# Nanobody mutations against ribosomal protein bS20

The target is the bacterial small ribosomal subunit protein bS20.

Target sequence: MANKPVKKNLSALKRMRQSEKRHERNQAVKSAVKTMTKKFNEVLRGGNEEEIQKVYRDIIKLLDKASSKNILHRNNSSRRISTISRKLHKYLSGKAA

Starting nanobody, numbered sequentially along the chain: QVQLVESGGGLVQAGGSLRLSCAASGFTSNDREVGWYRQAPGKEREFVAAIDERRGSTYYADSVKGRFTISRDNAKNTVYLQMNSLKPEDTAVYYCAVIDLSSPGSSKLYVYWGQGTQVTVSS

In silico complex, binder last:
């Protein structure tokens, strides 16, 4: 009962390592998007304006980066940006005298 | 120095139309959102519409969807709010606001407000 022997040339092993490294980076970005979206919703409830502003700017930059590197589809990134922008505009509605 | 100038307000009959303009100057990039807000007497200011100038996305409050259209003139650095099918409930002071997203090295979100333009819709 012969199993396929694991004999790979160096080029095939290199391509495998690079593919795994790229996958890890993409997953880290997707996780960061998820985490920062949760943080944005939390800081909106807490009302700390400086933190709201910082997280909003950071998540916009992260979503733009994810789109430009094809980690998220452009439409997905645009939809996520639209969602957080509407929440920020709602926050700004209640602030002025 | 940033300056915002609103124009286009006035008195109009219900069912009529007005177009508001927000001319913005002093910004260094198009990484910004331009929005319209309104405040009726005795009420909190409410969001009306916004456009993300870099990404082209538009956003509307439910109360104005289908009646109001926000747009941008690329050549004139001006944002318009076309208001159709106006109702007495649309009577308010309308404010232009710019949210500057282009402030590198700063964690602060800068929001600039105009002086407002009165819109009065008579029945």
């Amino acid at each position: 009962m012969a199993n396929k022997p694991v004999k790979k040339n160096l080029s095939a092993l290199k391509r495998m390592r690079q593919s795994e490294k790229r996958h890890e980076r993409n997953q880290a970005v997707k996780s960061a998007v998820k985490t920062m979206t949760k943080k944005f919703n939390e800081v909106l409830r807490g009302g700390n304006e400086e933190e709201i502003q910082k997280v909003y700017r950071d998540i916009i930059k992260l979503l733009d980066k994810a789109s430009s590197k094809n980690i998220l589809h452009r439409n997905n990134s645009s939809r996520r940006i639209s969602t957080i922008s509407r929440k920020l505009h709602k926050y700004l509605s209640g602030k002025a005298a | 120095q940033v300056q915002l100038v609103e124009s286009g307000g006035g008195l109009v009959q219900a069912g009529g139309s007005l177009r508001l303009s927000c001319a913005a100057s002093g910004f260094t990039s198009n990484d910004r959102e331009v929005g319209w807000y309104r405040q009726a007497p005795g009420k909190e200011r409410e969001f009306v519409a916004a456009i993300d100038e870099r990404r082209g996305s538009t956003y509307y409050a439910d109360s104005v969807k289908g009646r109001f259209t926000i747009s941008r003139d690329n050549a004139k650095n001006t944002v318009y709010l076309q208001m159709n099918s106006l109702k007495p409930e649309d009577t308010a002071v309308y404010y232009c606001a710019v949210i500057d997203l282009s402030s590198p090295g700063s964690s602060k979100l800068y929001v600039y407000w105009g002086q407002g333009t009165q819109v009065t819709v008579s029945s």

All structures and mutation effects here come from computational prediction, not from measurement.

## 1. Arg54 and Arg55

The nanobody takes tyrosine in place of both Arg54 and Arg55 in CDR2. Both arginines form salt bridges with target Asp64, and Arg55 also rests against target Ile81.

Predicted affinity falls sharply, and the starting design remains the baseline. The mutant has no reliable modelled pose. Removing both positive charges opposite Asp64 is a likely cause.

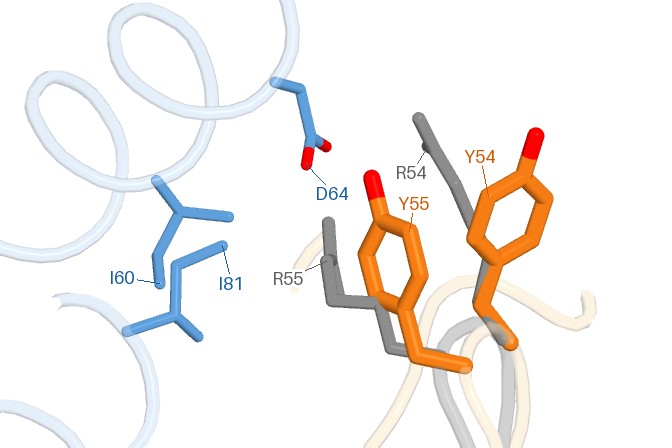
Tyrosine in place of Arg54 and Arg55, with old side chains gray, new ones orange, and target Ile60, Asp64 and Ile81 blue. These views use one predicted model apiece and draw its polar contacts as dashes; only those that persist from model to model count as bonds in the text.

## 2. Arg55 and Ser103

This mutant has serine in place of Arg55, which contacts target Asp64 and Ile81, and glycine in place of CDR3 Ser103, which makes a backbone hydrogen bond with target Arg57.

It is a poorer predicted binder and is dropped. Its placement is uncertain, and although the missing salt bridge is a plausible reason, either mutation could contribute.

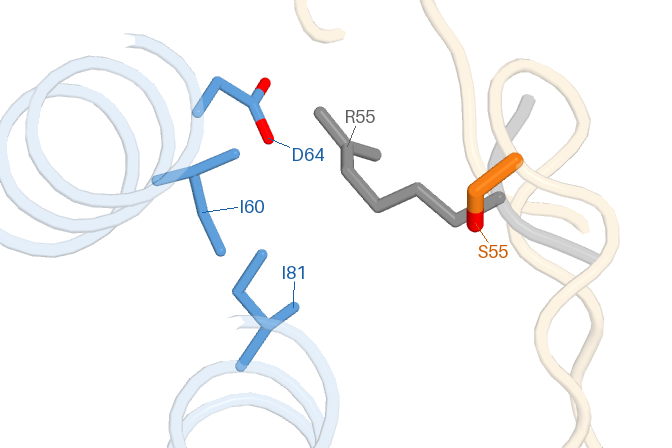
Serine in place of Arg55, with target Ile60, Asp64 and Ile81.

## 3. Ser107

Glycine goes in place of CDR3 Ser107, which lies against target Lys54 and shares a backbone-to-backbone hydrogen bond with it.

Predicted affinity is essentially unchanged, so the baseline stays. The pose shifts, Gly107 only grazes target Glu50, and binder Asp31 gains a salt bridge with target Arg57 while hydrogen bonds to target Ser85 and Leu92 disappear. These gains and losses may cancel.

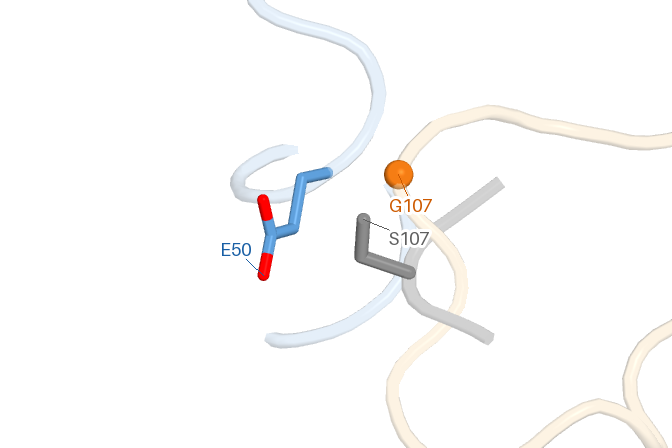
Glycine in place of Ser107, with target Glu50.

## 4. Lys108

The mutation is valine in place of Lys108, a CDR3 residue that just brushes target Gln53.

The predicted effect is neutral, and valine is not kept. It finds no consistent partner on the target, suggesting that this side chain contributes little.

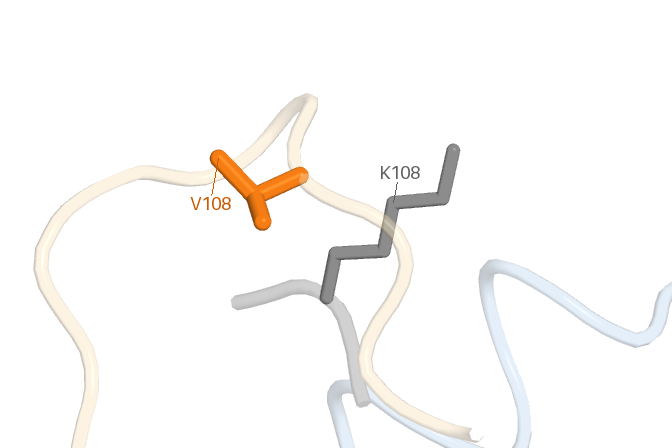
Valine in place of Lys108, with no target residue close enough to draw.

## 5. Tyr59 and Leu101

Here leucine stands in place of CDR2 Tyr59, and glycine in place of CDR3 Leu101. Tyr59 covers target Ser82, Ser85 and Arg86, while Leu101 leans on target Tyr56.

The pair is predicted to destabilize the complex and is discarded. No dependable pose emerges. Both mutations shrink side chains that lie against target helices, so lost packing at either site could be responsible.

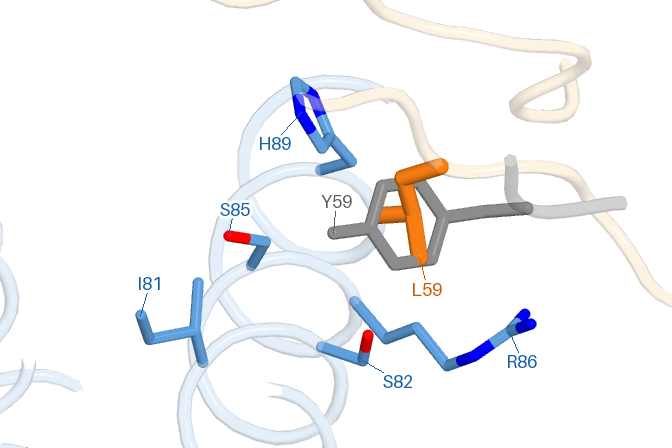
Leucine in place of Tyr59, with target Ile81, Ser82, Ser85, Arg86 and His89.

## 6. Asp52

CDR2 receives threonine in place of Asp52, which has no persistent contact with the target.

The predicted effect is strongly negative, and aspartate stays. The mutant cannot be placed with confidence, and target contacts do not explain the loss. Asp52 may help hold its loop in shape.

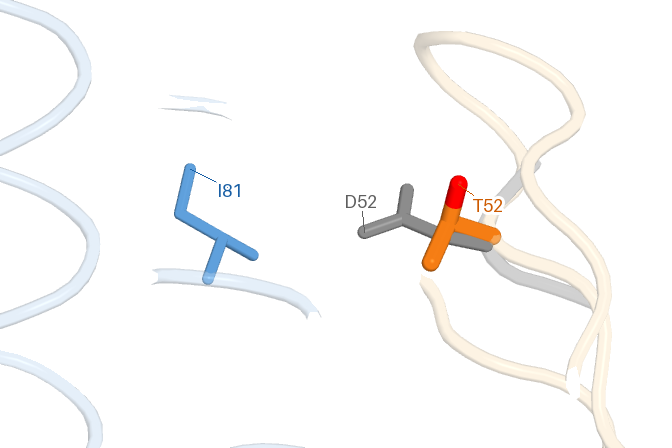
Threonine in place of Asp52, with target Ile81.

## 7. Ser106, Ser107 and Lys108

CDR3 takes glycine in place of Ser106, arginine in place of Ser107 and leucine in place of Lys108. The serines make backbone hydrogen bonds with target Arg57 and Lys54, respectively, and Lys108 skims target Gln53.

Predicted affinity holds about level, leaving the baseline as it is. Gly106 has no steady partner, and Arg107 and Leu108 scarcely reach target Glu50. This stretch seems to tolerate quite different side chains.

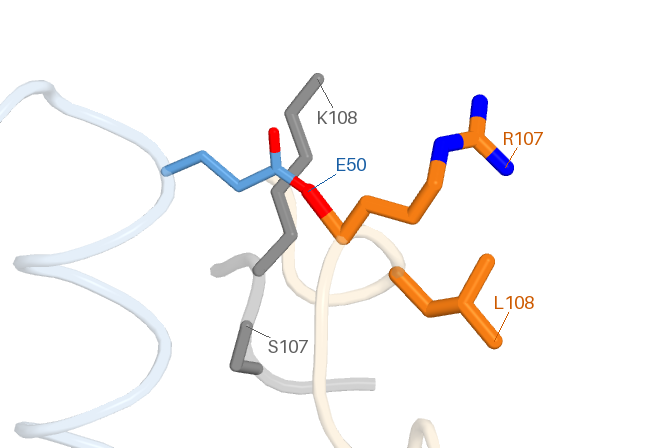
Arginine in place of Ser107 and leucine in place of Lys108, with target Glu50.

## 8. Glu33 and Ser107

This mutant combines phenylalanine in place of CDR1 Glu33 with glutamate in place of Ser107. Glu33 hydrogen-bonds to target Tyr56, Ser85 and His89, and Ser107 contacts target Lys54.

Predicted affinity falls, and neither mutation is retained. The pose is unresolved. Since position 107 tolerates other substitutions, suspicion rests on the phenyl ring, which cannot reproduce Glu33's hydrogen bonds, though its effect is not isolated.

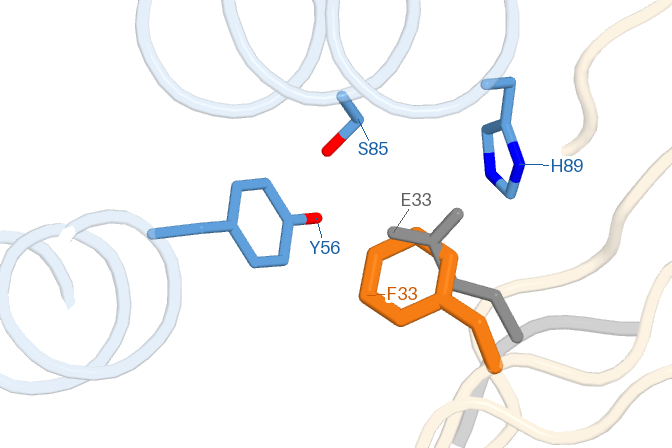
Phenylalanine in place of Glu33, with target Tyr56, Ser85 and His89.

## 9. Leu101 and Gly105

CDR3 now carries phenylalanine in place of Leu101 and serine in place of Gly105. Leu101 sits against target Tyr56, while Gly105 lightly touches target Arg57.

The mutant is a better predicted binder and becomes the baseline. In a shifted pose, Phe101 spreads across target Gln53, Tyr56 and Arg57, whereas Ser105 makes no lasting contact. Binder Asp31 gains a salt bridge with target Arg57, and binder Arg54 loses its bridge to Asp64. The ring's broader packing probably helps, but the two mutations are not separated.

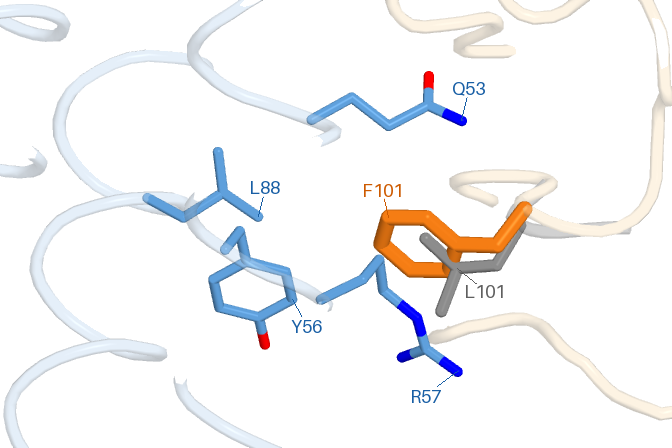
Phenylalanine in place of Leu101, with target Gln53, Tyr56, Arg57 and Leu88.

## 10. Glu33

Glutamine goes in place of Glu33, which hydrogen-bonds to target Tyr56, Ser85 and His89 and also presses against Tyr56.

Predicted affinity rises sharply, making this the new baseline. Gln33 keeps the bonds to Tyr56 and His89, and a close approach between binder Arg54 and target Arg57, both positive, disappears. That relief may help, and a neutral amide probably costs less to bury than a carboxylate.

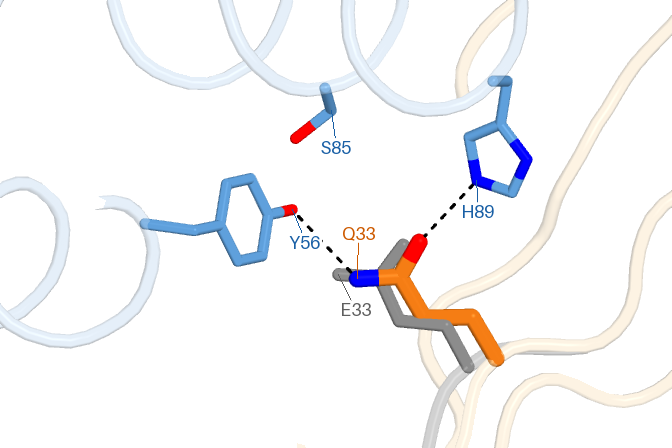
Glutamine in place of Glu33, with target Tyr56, Ser85 and His89.

## 11. Arg55

The mutation is phenylalanine in place of Arg55, which now lies along target Ile60 and pairs with Asp64.

It is predicted to destabilize the complex, so arginine stays. Phe55 touches both target residues but cannot form a salt bridge. Together with the tyrosine and serine mutants, this suggests that positive charge matters here.

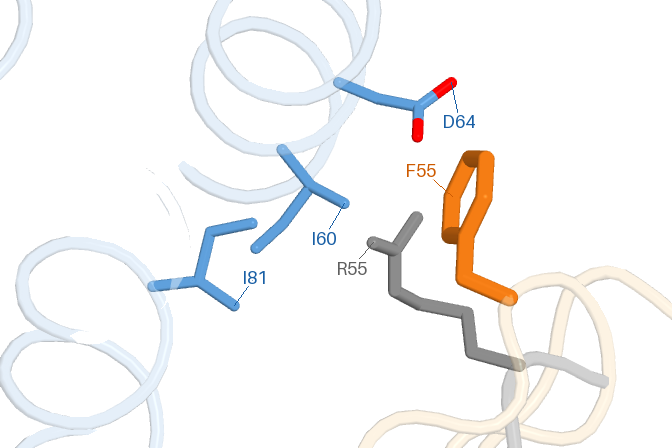
Phenylalanine in place of Arg55, with target Ile60, Asp64 and Ile81.

## 12. Asp31 and Ser106

The binder takes glutamate in place of CDR1 Asp31, the salt-bridge partner of target Arg57, and leucine in place of Ser106, which now grazes target Glu50.

Predicted affinity hardly moves, and the baseline stands. Glu31 only brushes Arg57, and Leu106 skims target Glu50 and Gln53. The bridge may be dispensable, unless leucine offsets its loss.

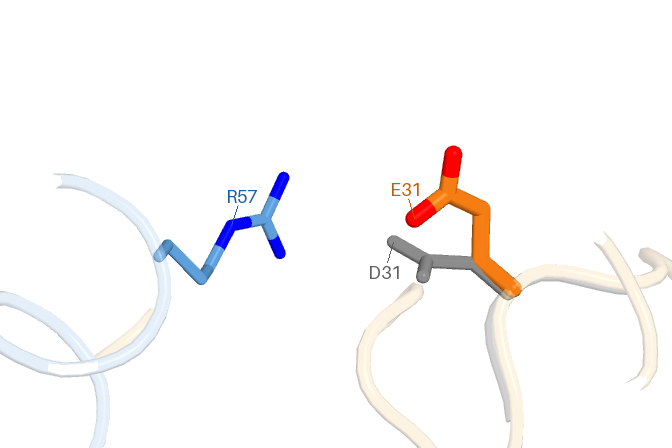
Glutamate in place of Asp31, with target Arg57.

## 13. Glu53

CDR2 gets tryptophan in place of binder Glu53, which has no regular target contact.

The mutant is a comparable predicted binder and is not adopted. Trp53 also finds no partner, so this position probably lies outside the interface.

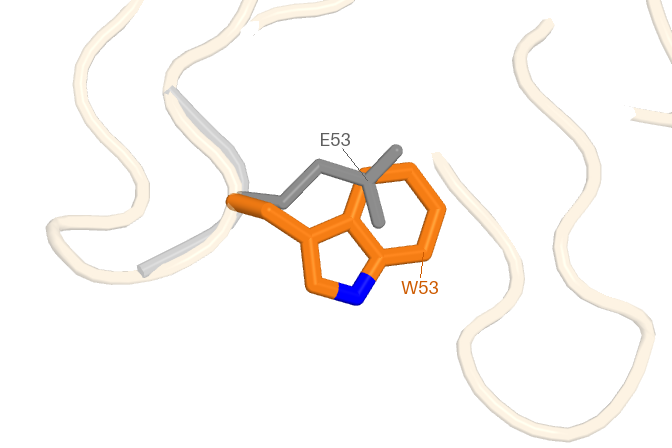
Tryptophan in place of Glu53, with no target residue near enough to show.

## 14. Ser103, Leu109 and Tyr110

CDR3 receives lysine in place of Ser103, isoleucine in place of Leu109 and asparagine in place of Tyr110. Ser103 has a backbone hydrogen bond with target Gln53. Leu109 has one with target Glu49 and rests on Gln53, while Tyr110 makes no steady contact.

The predicted effect is positive, and all three enter the baseline. Ile109 keeps the backbone bond and nestles among target Glu49, Ile52, Gln53 and Leu92. Lys103 hardly reaches Gln53, and Asn110 has no consistent partner. Wider packing by isoleucine is a plausible but unisolated cause.

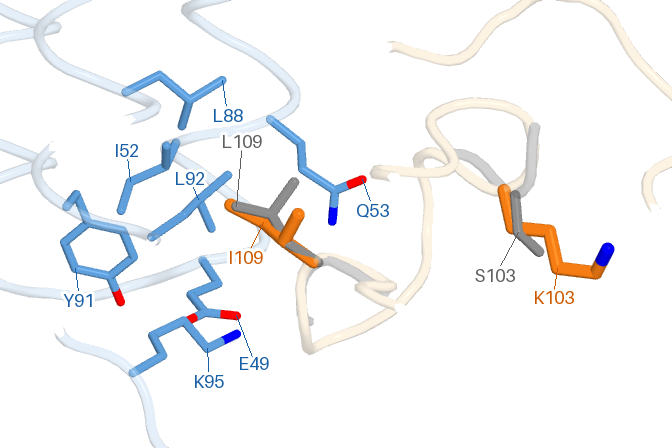
Isoleucine in place of Leu109 and lysine in place of Ser103, with target residues including Glu49, Ile52, Gln53 and Leu92.

## 15. Tyr59 and Phe101

This mutant has aspartate in place of Tyr59 and isoleucine in place of Phe101. Tyr59 covers target Ile81, Ser82 and Ser85. Phe101 lies against target Tyr56 and Leu88 and makes a backbone hydrogen bond with Arg57.

It is a much poorer predicted binder and is set aside. The pose moves, with Asp59 forming a salt bridge to target Arg86 and Ile101 meeting target Tyr56 and Ile60. Binder Gln33 loses its bond to Tyr56, and Asp31 its bridge to Arg57. New charge pairs apparently cannot make up for removing both rings.

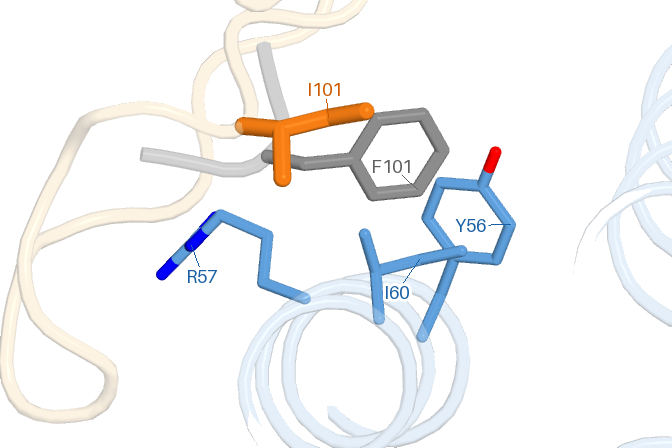
Isoleucine in place of Phe101, with target Tyr56, Arg57 and Ile60.

## 16. Phe101

The sole mutation is alanine in place of Phe101, whose ring contacts target Tyr56 and Leu88.

Predicted affinity falls steeply, and the baseline is unchanged. Ala101 merely grazes target Arg57, the pose shifts, and binder Asp31 loses its salt bridge. A methyl group is probably too small to fill the space the ring occupies.

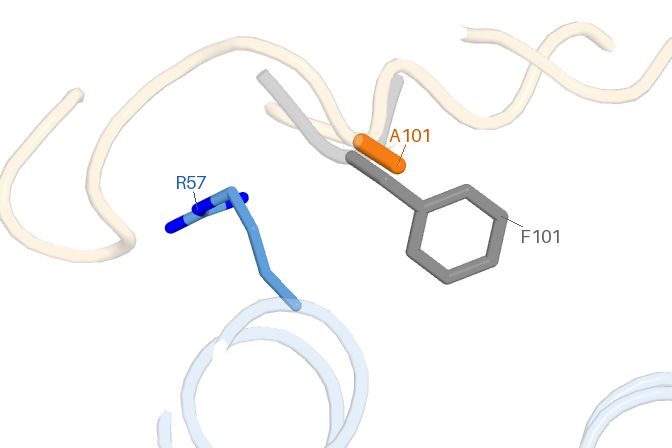
Alanine in place of Phe101, with target Arg57.

## What the predictions favor

The best design is mutant 14, a far better predicted binder than the start, with a confidently modelled interface. It carries Gln33, Phe101, Lys103, Ser105, Ile109 and Asn110.

Final sequence: QVQLVESGGGLVQAGGSLRLSCAASGFTSNDRQVGWYRQAPGKEREFVAAIDERRGSTYYADSVKGRFTISRDNAKNTVYLQMNSLKPEDTAVYYCAVIDFSKPSSSKINVYWGQGTQVTVSS

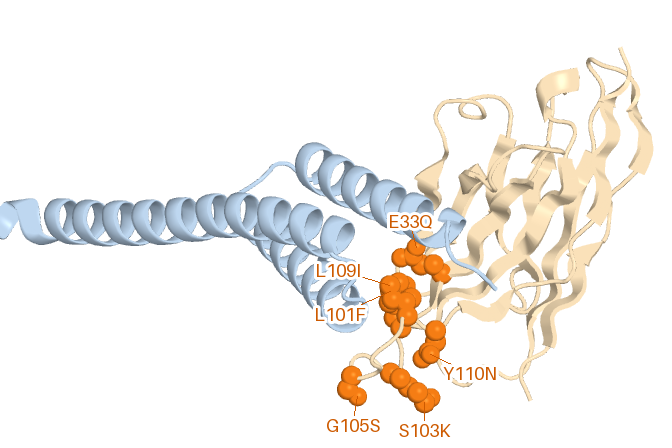
The final complex, with the target pale blue, the binder pale orange and side chains that differ from the start as orange spheres.

The predictions favor a large aromatic side chain at binder position 101, against target Tyr56 and Leu88, and a neutral hydrogen-bonding amide at 33, facing target Tyr56 and His89. They also favor arginine at 55, opposite target Asp64. Combined mutations give less direct support to tyrosine at 59, over target Ile81, Ser82 and Ser85, and to isoleucine at 109, beside target Ile52 and Leu92. Binder Tyr37, Phe47, Ala50 and Ile99 surround target His89 but remain untested.

Binder positions 53 and 106 to 108 accept the substitutions tried with little predicted effect. The changes to avoid are shrinking residue 101, removing the charge at 55 and, less certainly, putting a nonpolar ring at 33 or removing the ring at 59. The predictions also favor keeping binder Asp52, even though it has no steady contact with the target.